Fitting a helical minibinder to a DUF3347 domain-containing protein

How does a binder made of helices grip a surface made mostly of loops? This site, on a DUF3347 domain-containing protein from Spirosomataceae, mixes greasy side chains with charged ones and with polar backbone. A partner has to cover the greasy parts while compensating any polar group that it takes away from water.

The target sequence: MKKTIVFAFALLISGVTFAQHEGHNMAAMGVTPVLTAYFKVKNALVASDAKAAASEAKVLSAALKKAGKIVGADAQKSADAIAKASSIDTQRGLLGPLTAAVYAAAKTTKSDSPVYYDFCPMANDNKGGYWLSEKKEIANPYFGDAMLKCGKVKETL

The starting minibinder, 67 residues long: MLRKLLEFVERFADHLSPDEEDFDEQYDEMMEYFFKKQGMSEEERREYRRIFDRIRRILRRRKRLEQ

Computed backbone of the complex, before any changes:
Amino acid sequence: MKKTIVFAFALLISGVTFAQHEGHNMAAMGVTPVLTAYFKVKNALVASDAKAAASEAKVLSAALKKAGKIVGADAQKSADAIAKASSIDTQRGLLGPLTAAVYAAAKTTKSDSPVYYDFCPMANDNKGGYWLSEKKEIANPYFGDAMLKCGKVKETL
Amino acid sequence: MLRKLLEFVERFADHLSPDEEDFDEQYDEMMEYFFKKQGMSEEERREYRRIFDRIRRILRRRKRLEQ
């Protein structure tokens, strides 16, 4: 009875721990690195720094490749285009599609820290624009200093 | 120009903060962005700032009544 309980307990712990670690590690290795790199691209756009945005978008592209199908292929396309662009306006035009794909993946993954889903109605020639932020404070990546506080939190993930 | 101004404010109005300090900061940013976008001279900005300030008072009053 004691040996049977210990054996069953060890199997349950090993099975659950292995499945949880494998599942959580794969998702964390996929979505968390993507979010980390995404925030650096977004923050470069807040700073109106096209060179930094392109550089960080290369890091994001690599993270998206490692994430595989967890994040939709449109994210990869947008990240690669941001990395190749020299114009801040071109990069900002690609942030919306990029954000949509990363947002969809982030909704399905539990995070240790809140992720804010923000919106500005004036972005993209008044068509509106979303972004994700690691901070609750509004810092608009579509306008930078031109309209830094344009936005509100629409959802907290 | 007045039509453009009113359309611009209307798009932004629903996103203005209910907090008075944040409201004024957002409104000032919106107004300065409009001046730059339209390429306004300092004389034109002075004239249209008065119009923006009238609209600000209306929108602030409306926000208070909604609370």
């Amino acid at each position: 009875m004691k040996k049977t309980i210990v054996f069953a307990f060890a199997l349950l712990i090993s099975g659950v721990t292995f499945a949880q670690h494998e599942g959580h590690n794969m998702a964390a290795m996929g979505v968390t690195p993507v979010l980390t790199a995404y925030f650096k691209v977004k923050n470069a756009l807040v700073a109106s720094d096209a060179k930094a945005a392109a550089s960080e978008a290369k890091v994001l592209s690599a993270a998206l490749k490692k994430a595989g199908k967890i994040v939709g292929a449109d994210a990869q396309k947008s990240a690669d285009a941001i990395a190749k662009a020299s114009s801040i306006d071109t990069q900002r035009g690609l942030l919306g599609p990029l954000t949509a794909a990363v947002y969809a993946a982030a909704k399905t993954t539990k995070s240790d820290s809140p992720v804010y889903y923000d919106f500005c109605p004036m972005a993209n020639d008044n068509k509106g624009g979303y972004w994700l932020s690691e901070k609750k404070e509004i810092a608009n990546p579509y306008f930078g200093d031109a309209m830094l506080k344009c936005g509100k939190v629409k959802e907290t993930l | 120009m007045l039509r453009k101004l009113l359309e611009f404010v209307e798009r932004f109005a629903d996103h203005l903060s209910p907090d008075e300090e944040d409201f004024d900061e957002q409104y000032d940013e919106m107004m300065e962005y409009f001046f730059k976008k339209q390429g306004m001279s300092e004389e034109e900005r002075r004239e249209y700032r008065r119009i923006f300030d009238r609209i600000r008072r209306i929108l602030r009053r409306r926000k208070r009544l909604e609370q």

Every structure here comes from a model, and every effect on binding is predicted from those structures, not measured. The starting design has no dependable placement on the target, so at first we cannot say what its residues touch. Each mutant is made from the best design so far and compared with it, and all changes are in the binder.

1. Is p.His15Asp in helix 1, together with p.Glu47Arg in helix 3, likely to strengthen binding? Prediction: no, it probably weakens it. One change adds a negative charge and the other reverses one, but the mutant finds no reliable placement, so contacts offer no explanation. We keep the starting design.

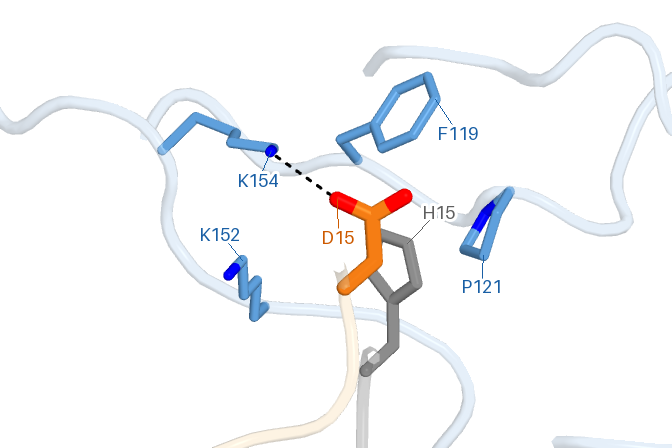
The p.His15Asp change near target Phe119, Pro121, Lys152 and Lys154, with the old side chain gray, the new one orange and target residues blue. Dashes in these pictures mark polar contacts in a single prediction; the text counts only contacts that most of the models share.

2. Is binding lost with p.His15Asn, which puts a neutral amide in helix 1, and p.Glu29Asp, which shortens an acid in helix 2? Prediction: no, it stays about the same. Both designs dock uncertainly, so the tie says little about either position. Neither change is kept.

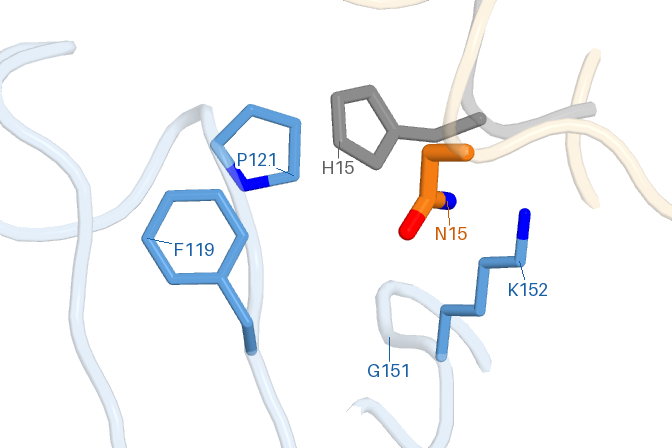
The p.His15Asn change near target Phe119, Pro121, Gly151 and Lys152.

3. In helix 1, p.Phe8Tyr adds a hydroxyl to one ring and p.Phe12Ile replaces another with a branched chain. What verdict would you give the pair? Prediction: unfavourable; binding goes down. With no trustworthy interface to inspect, we cannot blame either change, and we drop both.

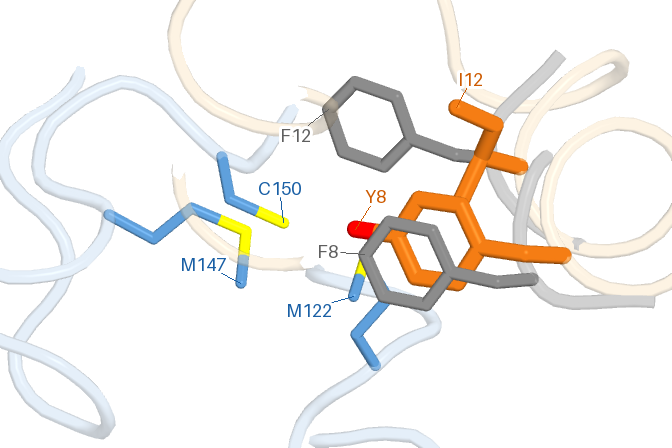
The p.Phe8Tyr and p.Phe12Ile changes near target Met122, Met147 and Cys150.

4. Take p.Arg11Asp, a charge reversal in helix 1, with p.Gln26Met, which removes an amide from helix 2. Would you tell me whether this mutant binds more tightly or more loosely? Prediction: more loosely, unfortunately. Its position on the target is unresolved, as is the cause, and the starting design stays.

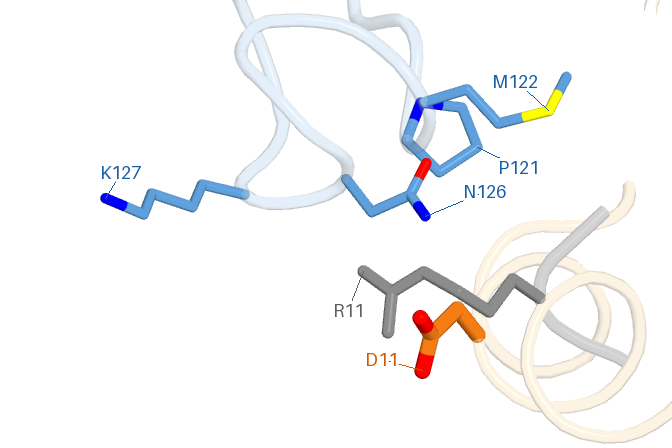
The p.Arg11Asp change near target Pro121, Met122, Asn126 and Lys127.

5. Are p.Glu29Leu and p.Tyr33Trp, a turn apart in helix 2, likely to strengthen binding? Prediction: no, they probably weaken it. The added hydrophobic surface produces no convincing complex from which to read a reason. Both are set aside.

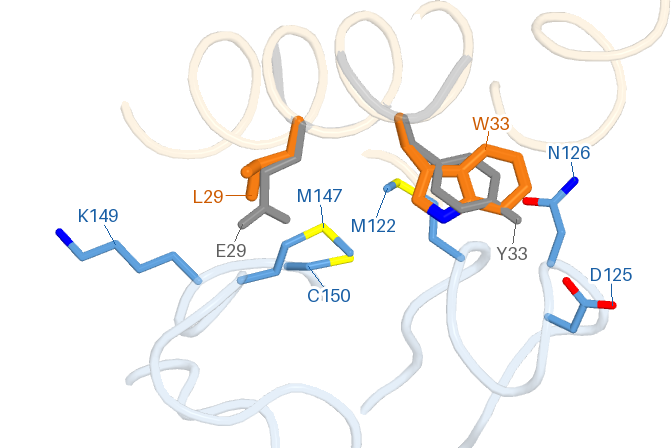
The p.Glu29Leu and p.Tyr33Trp changes near target Met122, Asn126, Met147 and Lys149, with the old binder overlaid on the new pose.

6. Is binding lost with p.His15Thr alone, which trades a ring in helix 1 for a small, branched side chain? Prediction: no, it is gained, and by a large margin. The binder now settles into a definite position, with Thr15 against target Pro121 and Gly151. Glycine has no side chain and allows a close approach, so threonine plausibly fits where histidine is too bulky. Its methyl group may also supply packing that aspartate and asparagine cannot. This becomes the best design so far.

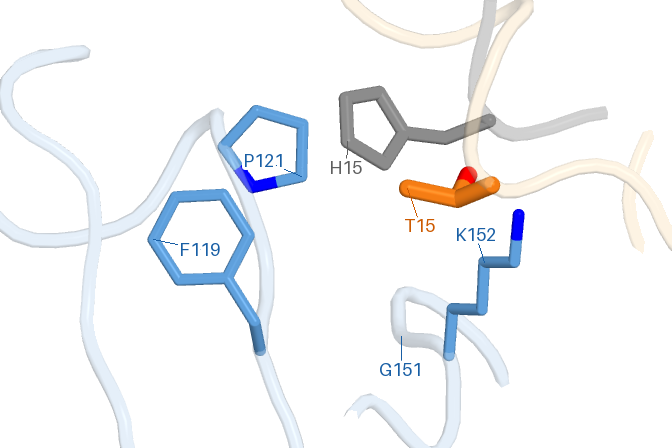
The p.His15Thr change near target Phe119, Pro121, Gly151 and Lys152.

7. Binder Phe12 in helix 1 rests on target Met122 and Cys150, while binder Met31 in helix 2 has no lasting contact. What is your verdict on p.Phe12Tyr with p.Met31Glu? Prediction: favourable; binding goes up. Tyr12 keeps both partners and adds target Met147, while Glu31 stays out of contact. Aromatic rings sit well against sulfur-containing side chains, so the longer reach may help, although we cannot separate the two changes. Both are carried forward.

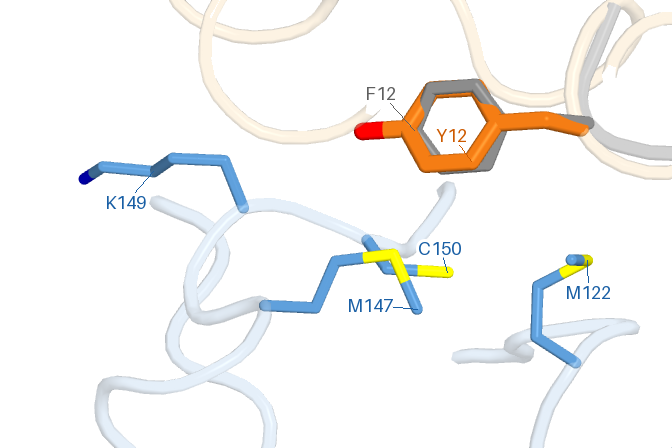
The p.Phe12Tyr change near target Met122, Met147, Lys149 and Cys150.

8. Neither binder Pro18, in a loop, nor Asp22, in helix 2, steadily touches the target. Do p.Pro18Thr and p.Asp22Val make binding tighter or looser? Prediction: far looser. The binder no longer docks reliably, which direct contacts do not explain. Aspartate often stabilises the start of a helix, so valine there may disturb the binder's own shape. We discard the mutant.

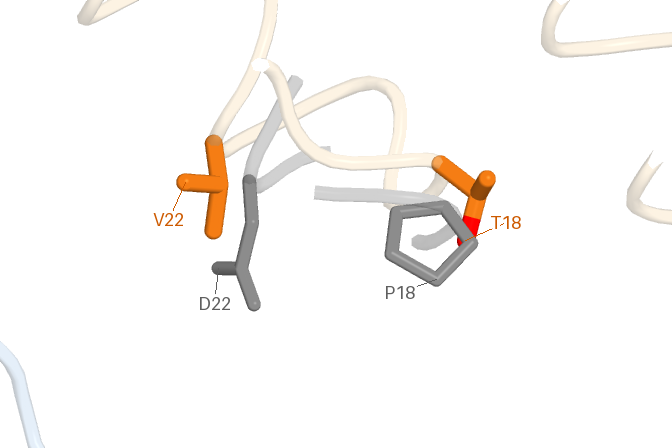
The p.Pro18Thr and p.Asp22Val changes, with no target residue near enough to draw.

9. Binder Phe8 in helix 1 leans on target Met122, and binder Gln38 in helix 2 has no regular partner. Is p.Phe8Met with p.Gln38Asn likely to strengthen binding? Prediction: yes, likely. Met8 still meets target Met122, and Asn38 remains uninvolved. Elsewhere, binder Asp14 gains a hydrogen bond from its backbone to target Lys152, and binder Gln26 now touches target Lys149 and bonds to the backbone of Gly151. Perhaps flexible methionine lets the helices settle closer, though neither change is tested alone. We keep both.

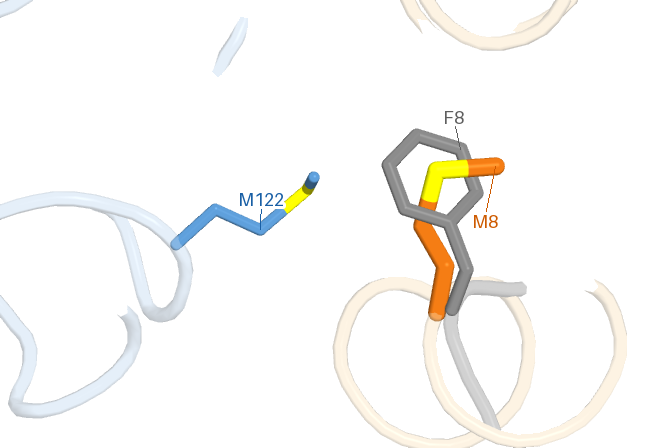
The p.Phe8Met change beside target Met122.

10. Binder Thr15 nestles against target Pro121 and Gly151. Is binding lost with p.Thr15Lys? Prediction: yes, it declines sharply. The model can no longer place the binder with confidence. A long, charged side chain presumably cannot fit this close approach, in keeping with the poor showing of histidine. Thr15 stays.

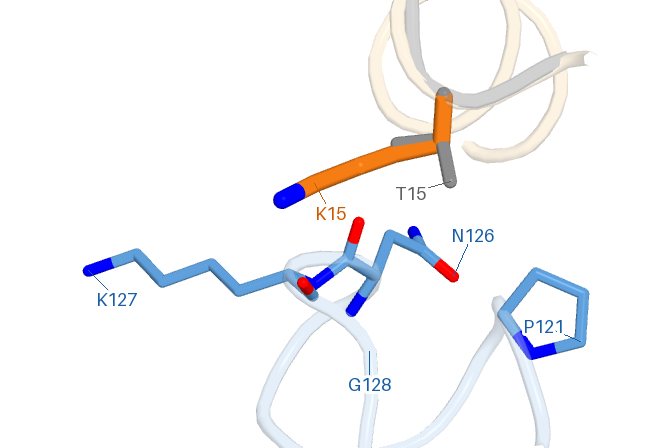
The p.Thr15Lys change near target Pro121, Asn126, Lys127 and Gly128, with the old binder overlaid on the new pose.

11. In helix 1, binder Arg11 lies across target Pro121, Met122 and Asn126, and binder Asp14 holds target Lys152 by a salt bridge and a backbone hydrogen bond. How would you judge p.Arg11Met with p.Asp14Gly? Prediction: very unfavourable; binding falls steeply. Met11 keeps arginine's partners, but Gly14 only grazes target Lys152, and binder Gln26 loses its hold on target Lys149 and Gly151. The missing salt bridge is the likelier cause, and glycine may also loosen the helix. Neither change is kept.

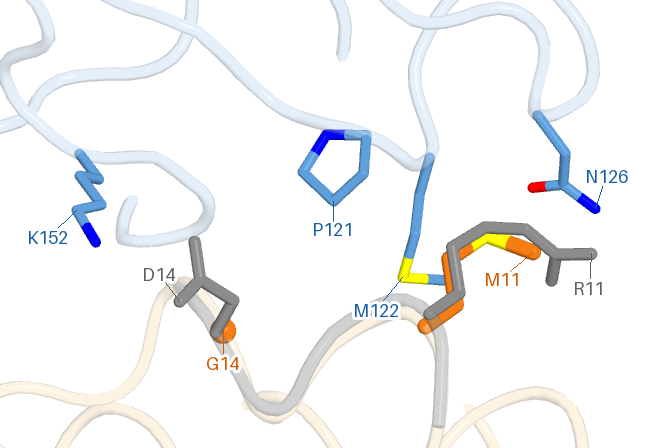
The p.Arg11Met and p.Asp14Gly changes near target Pro121, Met122, Asn126 and Lys152.

12. Binder Glu29 lies along target Met147, Leu148 and Lys149, hydrogen bonding to the backbone of the latter two, while binder Asp14 pairs with target Lys152. Would you expect tighter or looser binding from p.Asp14Gln with p.Glu29Tyr? Prediction: much looser. No dependable placement survives. Both changes remove a carboxylate that has polar partners, so either could be responsible. Both acids stay.

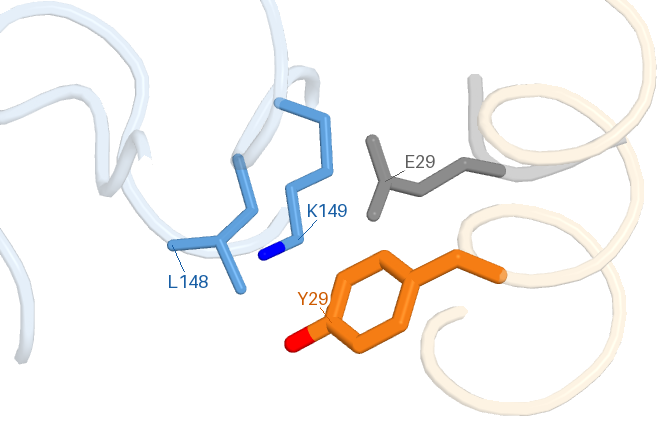
The p.Glu29Tyr change near target Leu148 and Lys149, with the old binder overlaid on the new pose.

13. Binder Arg11 covers target Pro121, Met122 and Asn126, and binder Tyr12 covers target Met122, Met147 and Cys150. Are p.Arg11Ile and p.Tyr12Leu likely to strengthen binding? Prediction: no, they probably weaken it greatly. Ile11 still reaches target Pro121 and Met122, but Leu12 has no persistent contact, suggesting that leucine is too short to replace the ring. We drop the pair.

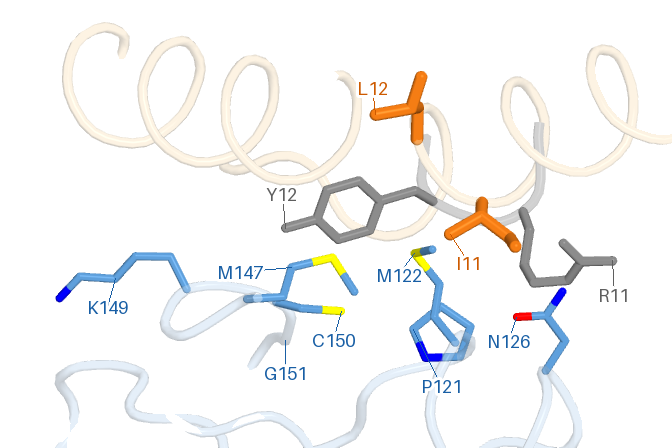
The p.Arg11Ile and p.Tyr12Leu changes near target Pro121, Met122, Asn126, Met147 and Cys150.

14. Is binding lost when p.Arg11Thr shortens the side chain over target Pro121, Met122 and Asn126, and p.Glu29Trp replaces the acid bonded to target Leu148 and Lys149? Prediction: yes, it declines severely. The docking becomes uncertain. Tryptophan cannot accept hydrogen bonds as glutamate does and may crowd the loop, although Thr11 could contribute too. Neither is retained.

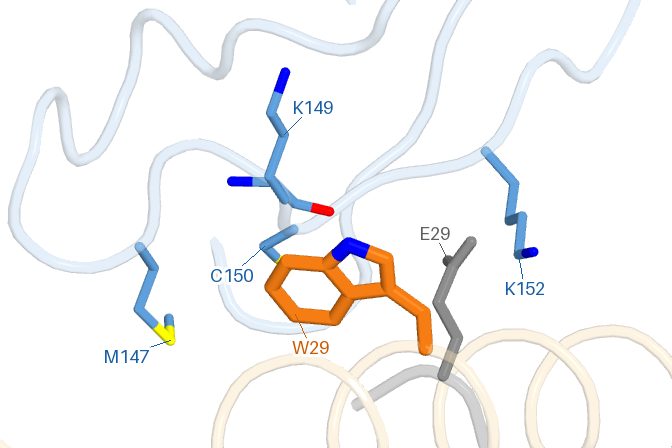
The p.Glu29Trp change near target Met147, Lys149, Cys150 and Lys152, with the old binder overlaid on the new pose.

15. Binder Arg11 has those same partners, and binder Glu25 in helix 2 touches target Lys149. What verdict would you give p.Arg11Tyr with p.Glu25Gln? Prediction: strongly unfavourable; binding goes far down. Tyr11 keeps only target Asn126, Gln25 still touches Lys149, and binder Gln26 loses its bond to target Gly151. A rigid ring may follow this surface poorly, and removing a negative charge beside a lysine may also cost something. The mutant is set aside.

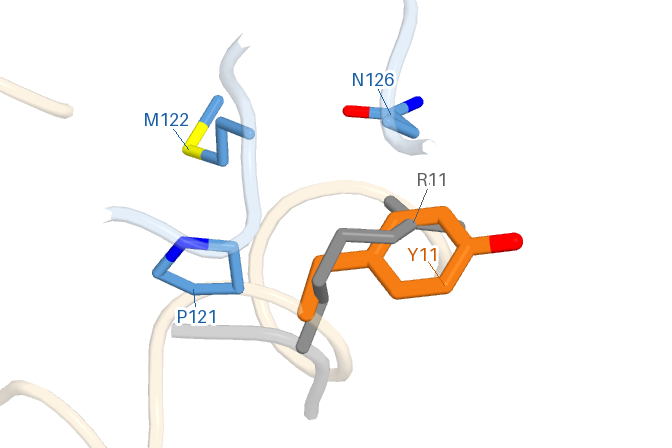
The p.Arg11Tyr change near target Pro121, Met122 and Asn126.

16. Binder Arg3 in helix 1 and Pro18 in the loop make no consistent target contact. Can you tell me whether p.Arg3Glu with p.Pro18Thr binds more tightly or more loosely than the best design so far? Prediction: more tightly. Neither new residue engages the target, but binder Tyr12 now also reaches target Pro121, so the benefit seems indirect. Both are carried forward. Since Thr18 is acceptable here, Val22 becomes the main suspect in mutant 8.

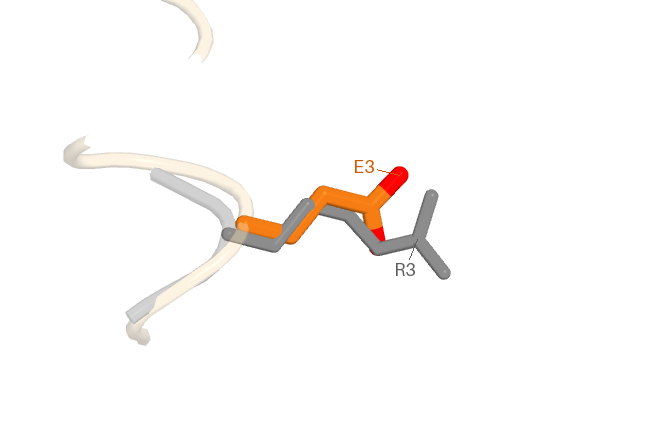
The p.Arg3Glu change, with no target residue near enough to draw.

17. Binder Arg11 still spans target Pro121, Met122 and Asn126. Is p.Arg11Ile by itself likely to strengthen binding? Prediction: no, it is probably neutral. Ile11 touches target Pro121 and Asn126, and binder Tyr33 picks up target Ala146. The positive charge therefore seems dispensable, and the loss in mutant 13 points toward Leu12, although the background differs. With no clear gain, Arg11 stays.

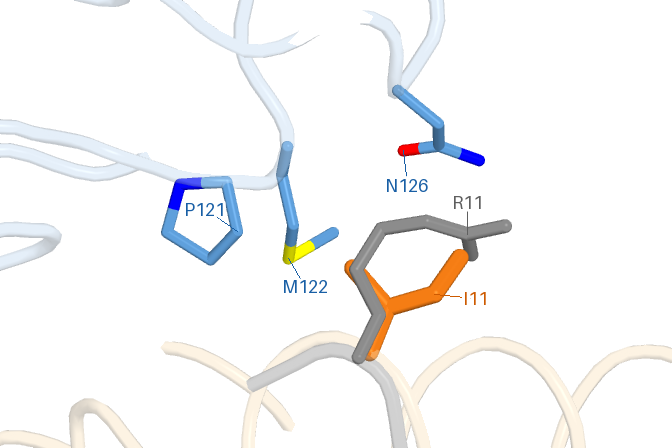
The p.Arg11Ile change near target Pro121, Met122 and Asn126.

18. In helix 2, binder Glu29 grips the target loop from Met147 to Lys149, and binder Tyr33 sits against target Met122, Phe143 and Met147. Is binding lost with p.Glu29Tyr and p.Tyr33Leu? Prediction: yes, it declines heavily. The binder again lacks a credible placement, plausibly because it gives up both hydrogen bonds to the target backbone and aromatic packing. We cannot apportion the loss, and we keep neither change.

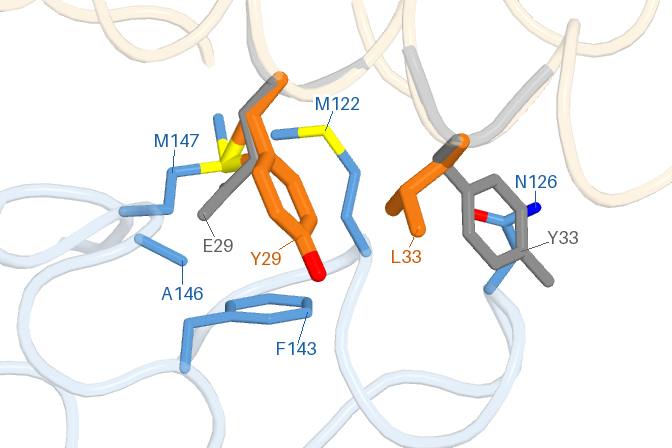
The p.Glu29Tyr and p.Tyr33Leu changes near target Met122, Phe143, Ala146 and Met147, with the old binder overlaid on the new pose.

The best design overall is mutant 16, which carries p.Arg3Glu, p.Phe8Met, p.Phe12Tyr, p.His15Thr, p.Pro18Thr, p.Met31Glu and p.Gln38Asn. Its interface is modelled with confidence, and it is predicted to bind far better than the starting design.

Its sequence: MLEKLLEMVERYADTLSTDEEDFDEQYDEMEEYFFKKNGMSEEERREYRRIFDRIRRILRRRKRLEQ

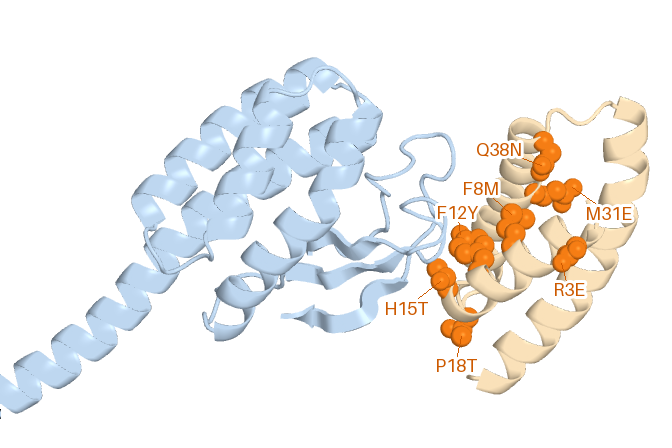
The whole final complex, with the target pale blue, the binder pale orange and side chains that differ from the start as orange spheres.

So what does this target want from a binder? The predictions most clearly favour a compact side chain at binder position 15, against target Pro121 and Gly151. Threonine there brings a large computed gain by itself. They also favour covering the hydrophobic patch around target Met122 and Met147, with methionine at binder position 8 and aromatic rings at 12 and 33, though that evidence comes from paired changes. Binder position 11 seems to need packing more than charge, since arginine and isoleucine fare about equally.

Around that patch, the predictions favour specific polar partners: binder Asp14 for target Lys152, binder Gln26 and Glu29 for the backbone of the target loop from Leu148 to Gly151, and binder Glu25 alongside target Lys149. Binder Lys63 in helix 3 remains close to the like charge of target Lys152, a possible liability that no mutant tests.

The predictions disfavour histidine or lysine at binder position 15. Judging from paired changes, they also disfavour losing the acid at 14, putting large hydrophobic residues at 29, and trading the rings at 12 or 33 for aliphatic chains. Even residues that never steadily touch the target deserve care, because changing them moves predicted binding in both directions.